The target is a KEOPS complex subunit from Methanonatronarchaeia: MREPEVMGKLELETDSPEVVYGAVEPDNLPNIKTEVTDGKVVFRYTFDNIRQAIASLDDILKCVDVAEEVDSLWK

The starting binder is a nanobody, numbered sequentially along its chain: DVQLVESGGGLVQAGGSLGLSCAASGTIYRIKAMGWYRQAPGKQREMVATSIGERGKMYADSAKGRFTISRDNAKNTVYLQMNSLKPEDTAVYYCNYILIGPNGDEYDYWGQGTQVTVSS

Co-folded model of the target and the binder:
Amino acid sequence: MREPEVMGKLELETDSPEVVYGAVEPDNLPNIKTEVTDGKVVFRYTFDNIRQAIASLDDILKCVDVAEEVDSLWK
Amino acid sequence: DVQLVESGGGLVQAGGSLGLSCAASGTIYRIKAMGWYRQAPGKQREMVATSIGERGKMYADSAKGRFTISRDNAKNTVYLQMNSLKPEDTAVYYCNYILIGPNGDEYDYWGQGTQVTVSS
Repeated sequence: MREPEVMGKLELETDSPEVVYGAVEPDNLPNIKTEVTDGKVVFRYTFDNIRQAIASLDDILKCVDVAEEVDSLWK
Repeated sequence: DVQLVESGGGLVQAGGSLGLSCAASGTIYRIKAMGWYRQAPGKQREMVATSIGERGKMYADSAKGRFTISRDNAKNTVYLQMNSLKPEDTAVYYCNYILIGPNGDEYDYWGQGTQVTVSS
């Protein structure tokens, strides 16, 4: 029996939504759509299975962490 | 080695609430994800909720708005608060940890399951 698709969204509040968007959106593949709405970055996703979803979202969240850290002007 | 201990299952009337917990014991190097799955009789196991890193949460459509996943990193414990329970939520609930070992390898650990029964 085939595994069900995993569909959903992840909303992230961030002080730097445009910086986060710019860091992740160019590398997003067809199964992830990224948008900025009112101080949030929203990832809408569709994956073939849960393991793909976990791996991909983990990668995105790591990229978000890096983008936010780099945006800090006084490191 | 790592062992998972689930608790909090039981019998509850429709509309009620239950809280599940799953504590990991043993040597844990890094946790990638912690989550809850369920399997009702005659059905396939399905994801209910997953916590990824510090900020990522996924929920099955059937759980959205009713269930909340949370974690306590100091205790290596994941929780599932289930509200507005329905008879169709009746299932054995399993916790799952995806751990990263010192070599970078991924390992799946599963609890033994806890029965949740929702009466009408």

All structures and outcomes here are model predictions, and none has been checked at the bench.

## Mutant 1

R to F at position 55 is a large predicted loss for binding. In the parent sequence, this CDR2 arginine rests against target L12, hydrogen-bonds to the E13 backbone and forms salt bridges with D65 and E68. Phenylalanine can make none of those polar contacts, which probably explains why no reliable complex emerges.

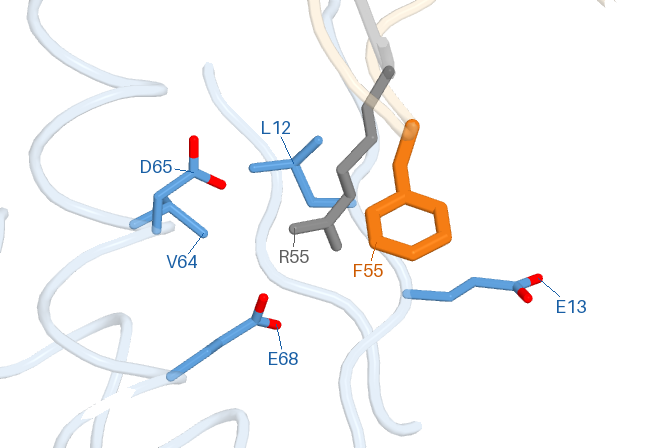
R to F at position 55 near target L12, E13, D65 and E68, with the old side chain gray, the new one orange and the target blue. The close-ups each come from a single predicted structure, whose polar contacts are dashed; the text follows the consensus of the predictions, so the two can differ.

## Mutant 2

Consider G to A at position 56, in CDR2. Predicted affinity is raised. Glycine only grazes target L10 and L61, whereas alanine's methyl group settles against L10, plausibly adding hydrophobic contact. Binder R30 also gains a salt bridge with target D58. This becomes the parent sequence.

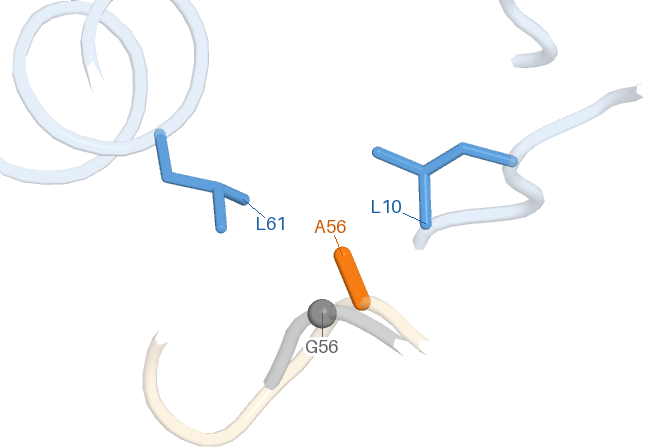
G to A at position 56, beside target L10 and L61.

## Mutant 3

Given I to L at position 52, G to R at 53 and P to E at 102, the model expects improved binding. The pose shifts: CDR2 residue 52 trades target I54 for L61 while keeping L57 and D58, and R53 pairs with D58 as binder R30 lets go. Binder K57 gains a backbone hydrogen bond with target E11. Position 102, in CDR3, stays uninvolved. All three replacements carry forward, with their individual effects unresolved.

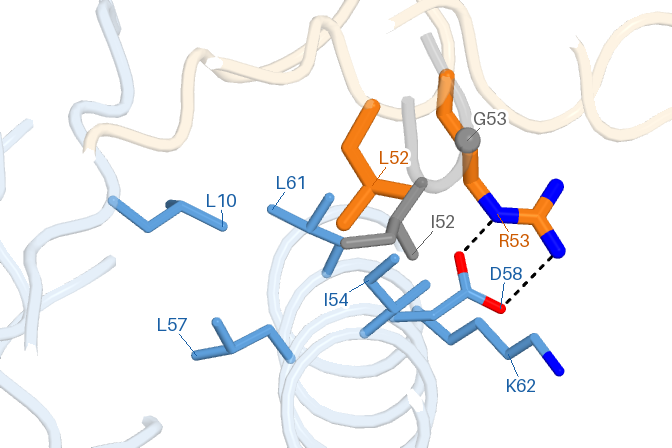
I to L at position 52 and G to R at 53, near target L57, D58 and L61.

## Mutant 4

Combining M to I at position 58, Y to T at 59 and D to E at 108 strongly disfavors binding in the model. The pose moves, and branched I58 loses methionine's reach to target L10 and Y45. T59 gives up tyrosine's packing and backbone bond with target K9, while CDR3 residue 108 loses its salt bridge to target R51. Any of these could contribute.

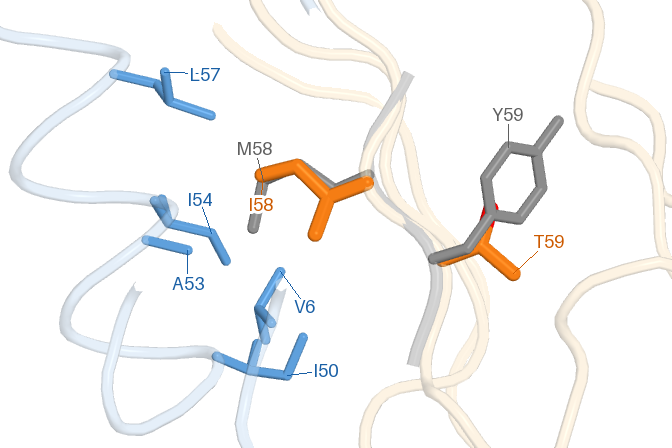
M to I at position 58 and Y to T at 59 near target I54 and L57, with the old binder laid onto the new pose.

## Mutant 5

With Y to H at position 59, N to F at 96 and D to T at 108, the predicted interaction is greatly weakened. The model cannot place this binder confidently. Threonine lacks the charge that pairs with target R51, and histidine offers target K9 a smaller ring. N96 only brushed R51.

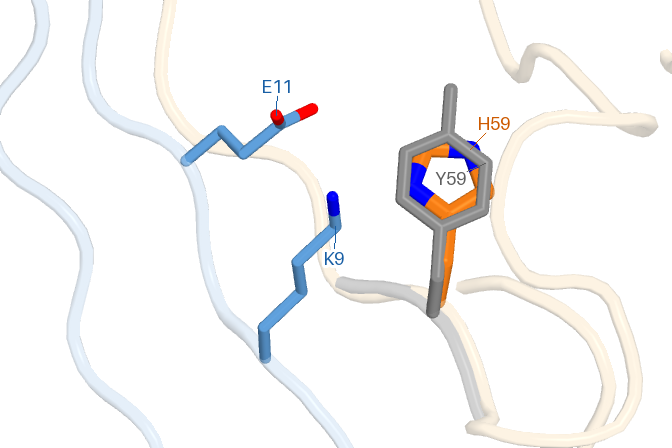
Y to H at position 59, beside target K9 and E11.

## Mutant 6

Together, R to G at position 53, A to G at 56 and N to D at 103 are a predicted gain for binding. The restored glycines surrender the salt bridge to target D58 and alanine's packing on target L10, L12 and L61. Position 103 makes no lasting contact either way. The contacts don't explain the gain, though glycine may ease the CDR2 turn. This is the new parent sequence.

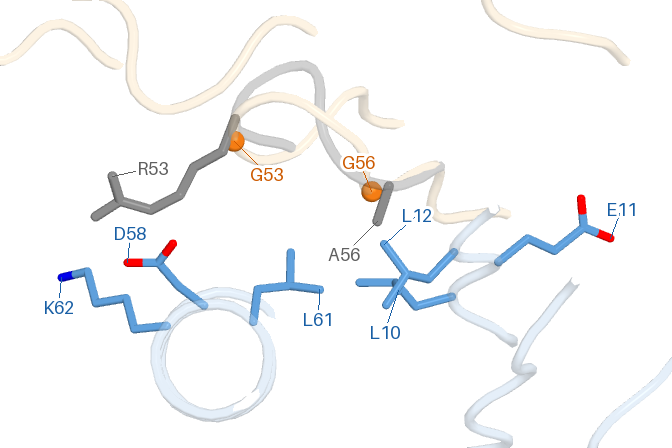
R to G at position 53 and A to G at 56, near target L10, D58 and L61.

## Mutant 7

Consider L to F at position 52, N to F at 96 and D to F at 108. Predicted affinity is sharply lowered, and the docking becomes uncertain. A ring may fit poorly where leucine meets target L57, D58 and L61, but the charge partner for target R51 also disappears.

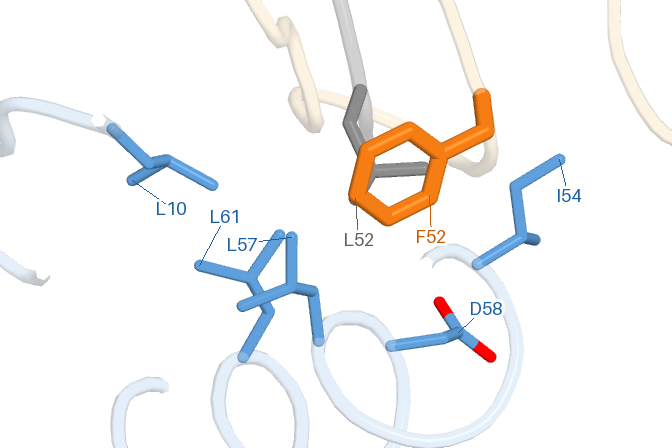
L to F at position 52, near target L57, D58 and L61.

## Mutant 8

Given K to R at position 32, R to L at 55 and I to F at 98, the model expects greatly diminished binding and finds no dependable pose. Arginine preserves the charge that CDR1 residue K32 offers target D58, and I98 only skimmed target R51. The likeliest problem is L55, which cannot pair with target D65 or E68.

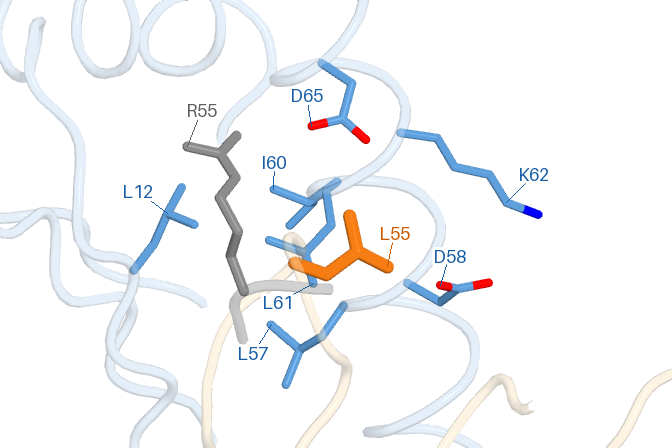
R to L at position 55 near target L12, L61 and D65, laid onto the earlier pose.

## Mutant 9

Making L to F at position 52, Y to W at 59 and I to V at 98 strongly disfavors predicted binding. No convincing complex forms in the model. Larger rings now occupy the positions facing target L57 and K9, so crowding is possible, though unproven.

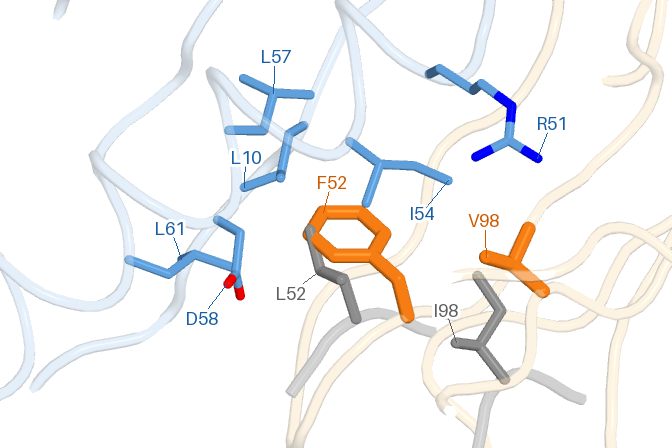
L to F at position 52 and I to V at 98, near target R51, L57 and L61.

## Mutant 10

In the mutant with R to Q at position 55, the modelled interaction is greatly weakened. Glutamine still lies against target L12 but loses the E13 backbone bond and the salt bridges to D65 and E68. Packing alone seems insufficient: this acidic patch appears to need arginine's reach and charge.

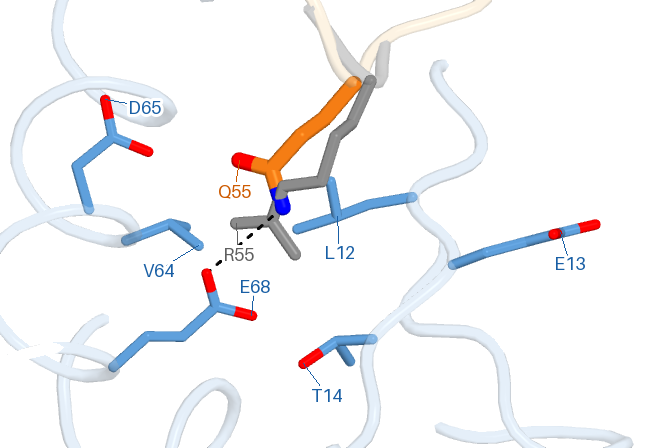
R to Q at position 55, near target L12, E13, D65 and E68.

## Mutant 11

R to H at position 55 is a large predicted loss, leaving no trustworthy pose. Histidine is shorter and mostly uncharged at neutral pH, so it probably cannot bridge target D65 and E68 either.

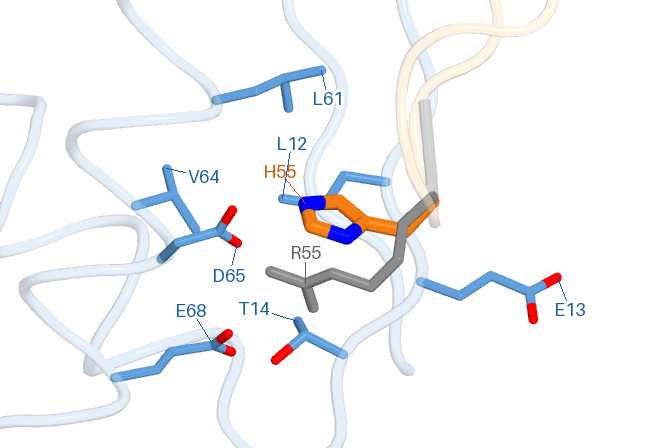
R to H at position 55 near target E13, D65 and E68, laid onto the earlier pose.

## Mutant 12

Consider K to Y at position 32, A to S at 33 and L to I at 52. Predicted affinity is much lower, with no settled binding mode. Tyrosine cannot reproduce lysine's salt bridge to target D58, a plausible cause. A33 had no stable contact, and earlier designs docked with I52.

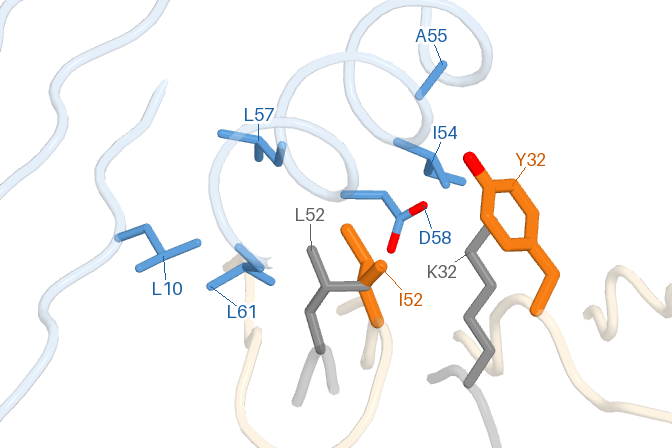
K to Y at position 32 and L to I at 52, near target L57, D58 and L61.

## Mutant 13

Given L to G at position 52, R to F at 55 and G to K at 56, the model expects far poorer binding and cannot settle on a pose. Glycine removes the side chain covering target L57 and L61, and lysine puts charge near target L10. F55 was already damaging alone in mutant 1.

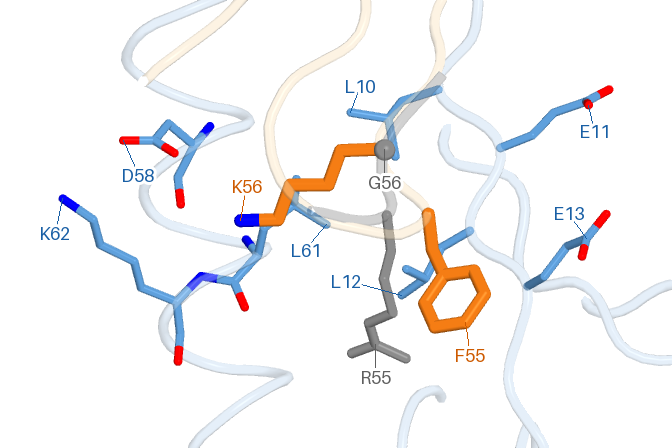
R to F at position 55 and G to K at 56 near target L10, L12 and L61, laid onto the earlier pose.

## Mutant 14

Y to W at position 59, in CDR2, disfavors predicted binding, though less drastically than the replacements at 55. Tryptophan keeps the packing and backbone bond with target K9, and adds contact with E11 and a hydrogen bond involving Y45. These richer contacts don't account for the decline.

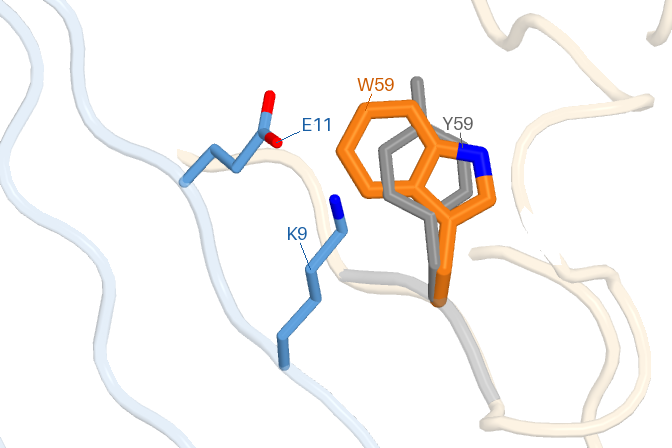
Y to W at position 59, beside target K9 and E11.

## Mutant 15

With L to Y at position 52, Y to T at 59 and I to G at 98, the predicted interaction is severely weakened and its geometry uncertain. Tyrosine brings bulk and a hydroxyl toward target L57 and L61, while threonine removes the ring lying along target K9. Either could matter, as could a more flexible CDR3.

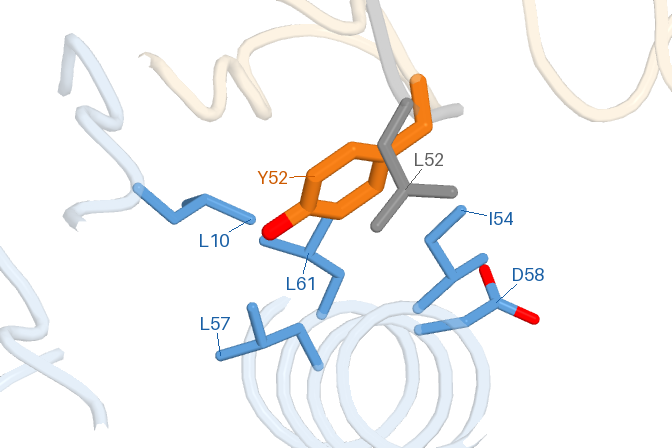
L to Y at position 52 near target L57, D58 and L61, laid onto the earlier pose.

## Mutant 16

Together, K to A at position 57, Y to W at 59 and D to E at 108 are a large predicted loss, without a credible pose. W59 alone was milder, implicating the other replacements. Alanine could in principle keep the backbone bond to target E11, while longer glutamate may misalign with target R51.

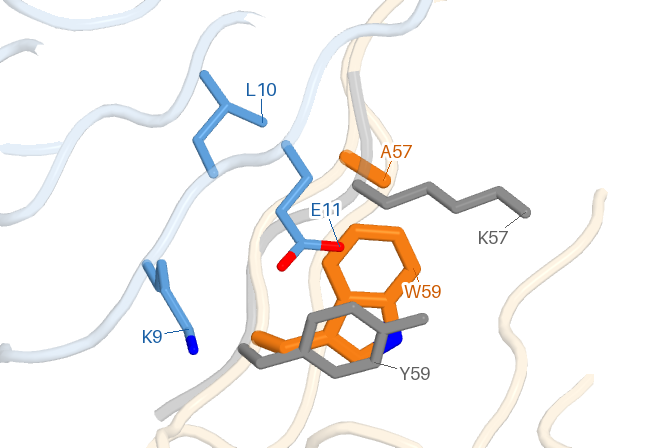
K to A at position 57 and Y to W at 59, near target K9 and E11.

## Mutant 17

Consider L to F at position 52, K to L at 57 and N to S at 96. Predicted affinity drops steeply. F52 keeps leucine's contacts and adds target I54, but residue 57 loses its backbone bond to target E11, and S96 stays uninvolved. Binder K32, M47 and R55 lose packing on target D58, I50 and L12 respectively, suggesting a disturbed fit.

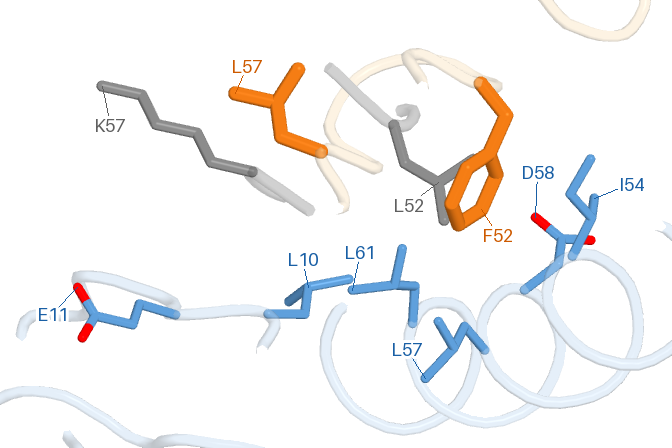
L to F at position 52 and K to L at 57, near target E11, I54 and L61.

## Mutant 18

Given L to Q at position 52, G to R at 56 and I to Q at 98, the model expects greatly diminished binding and offers no reliable placement. Polar side chains now sit at positions that faced target L57, L61 and L10, probably a poor match for those leucines.

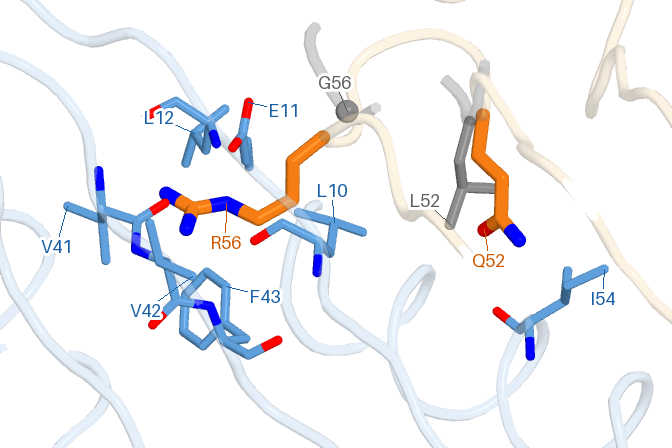
L to Q at position 52 and G to R at 56 near target L10, L12 and I54, laid onto the earlier pose.

## Mutant 19

D to N at position 105 has an essentially neutral influence on predicted binding. Neither side chain at this CDR3 position engages the target steadily, so its charge seems unimportant. The parent sequence stays.

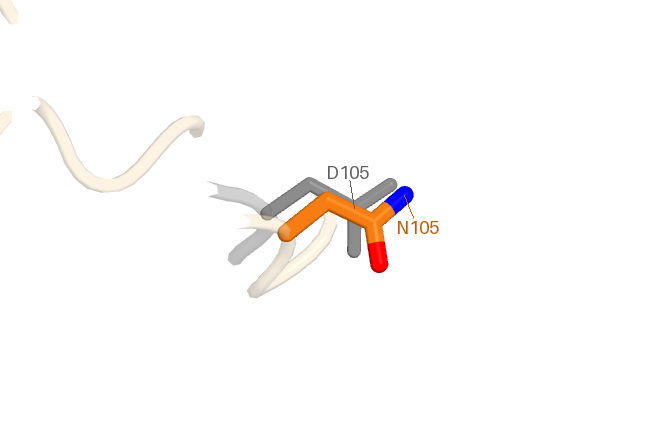
D to N at position 105, with no target residue close enough to draw.

## What the predictions favor

The best design is mutant 6: DVQLVESGGGLVQAGGSLGLSCAASGTIYRIKAMGWYRQAPGKQREMVATSLGERGKMYADSAKGRFTISRDNAKNTVYLQMNSLKPEDTAVYYCNYILIGEDGDEYDYWGQGTQVTVSS

Its complex is confidently modelled and its predicted binding far exceeds the start's. The net replacements are I to L at position 52, P to E at 102 and N to D at 103. Only L52 touches the target, but none was tried alone.

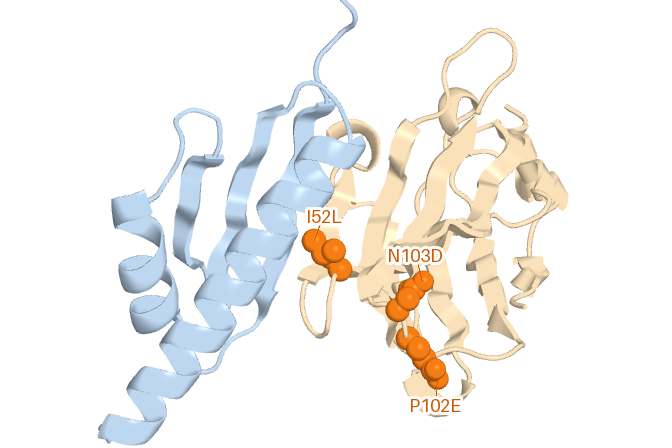
The final complex, with the target pale blue, the binder pale orange and side chains that differ from the start as orange spheres.

The predictions favor an interface centered on CDR2. The clearest preference is arginine at 55, reaching target E13, D65 and E68. Binder L52 and M58 supply aliphatic surface against the target's helix around L57, with framework M47 covering target I50. Binder K57, Y59 and D61 form backbone bonds with target strand residues E11, K9 and M7, and tyrosine is preferred to tryptophan at 59. Position 56 suits a small residue, glycine or alanine depending on context. Binder K32 and D108 complement the charges of target D58 and R51.

Above all, the predictions argue against uncharged residues at 55. They also discourage aromatic or polar residues at 52, long side chains at 56, and replacing K32 or D108, although that evidence comes only from combined replacements.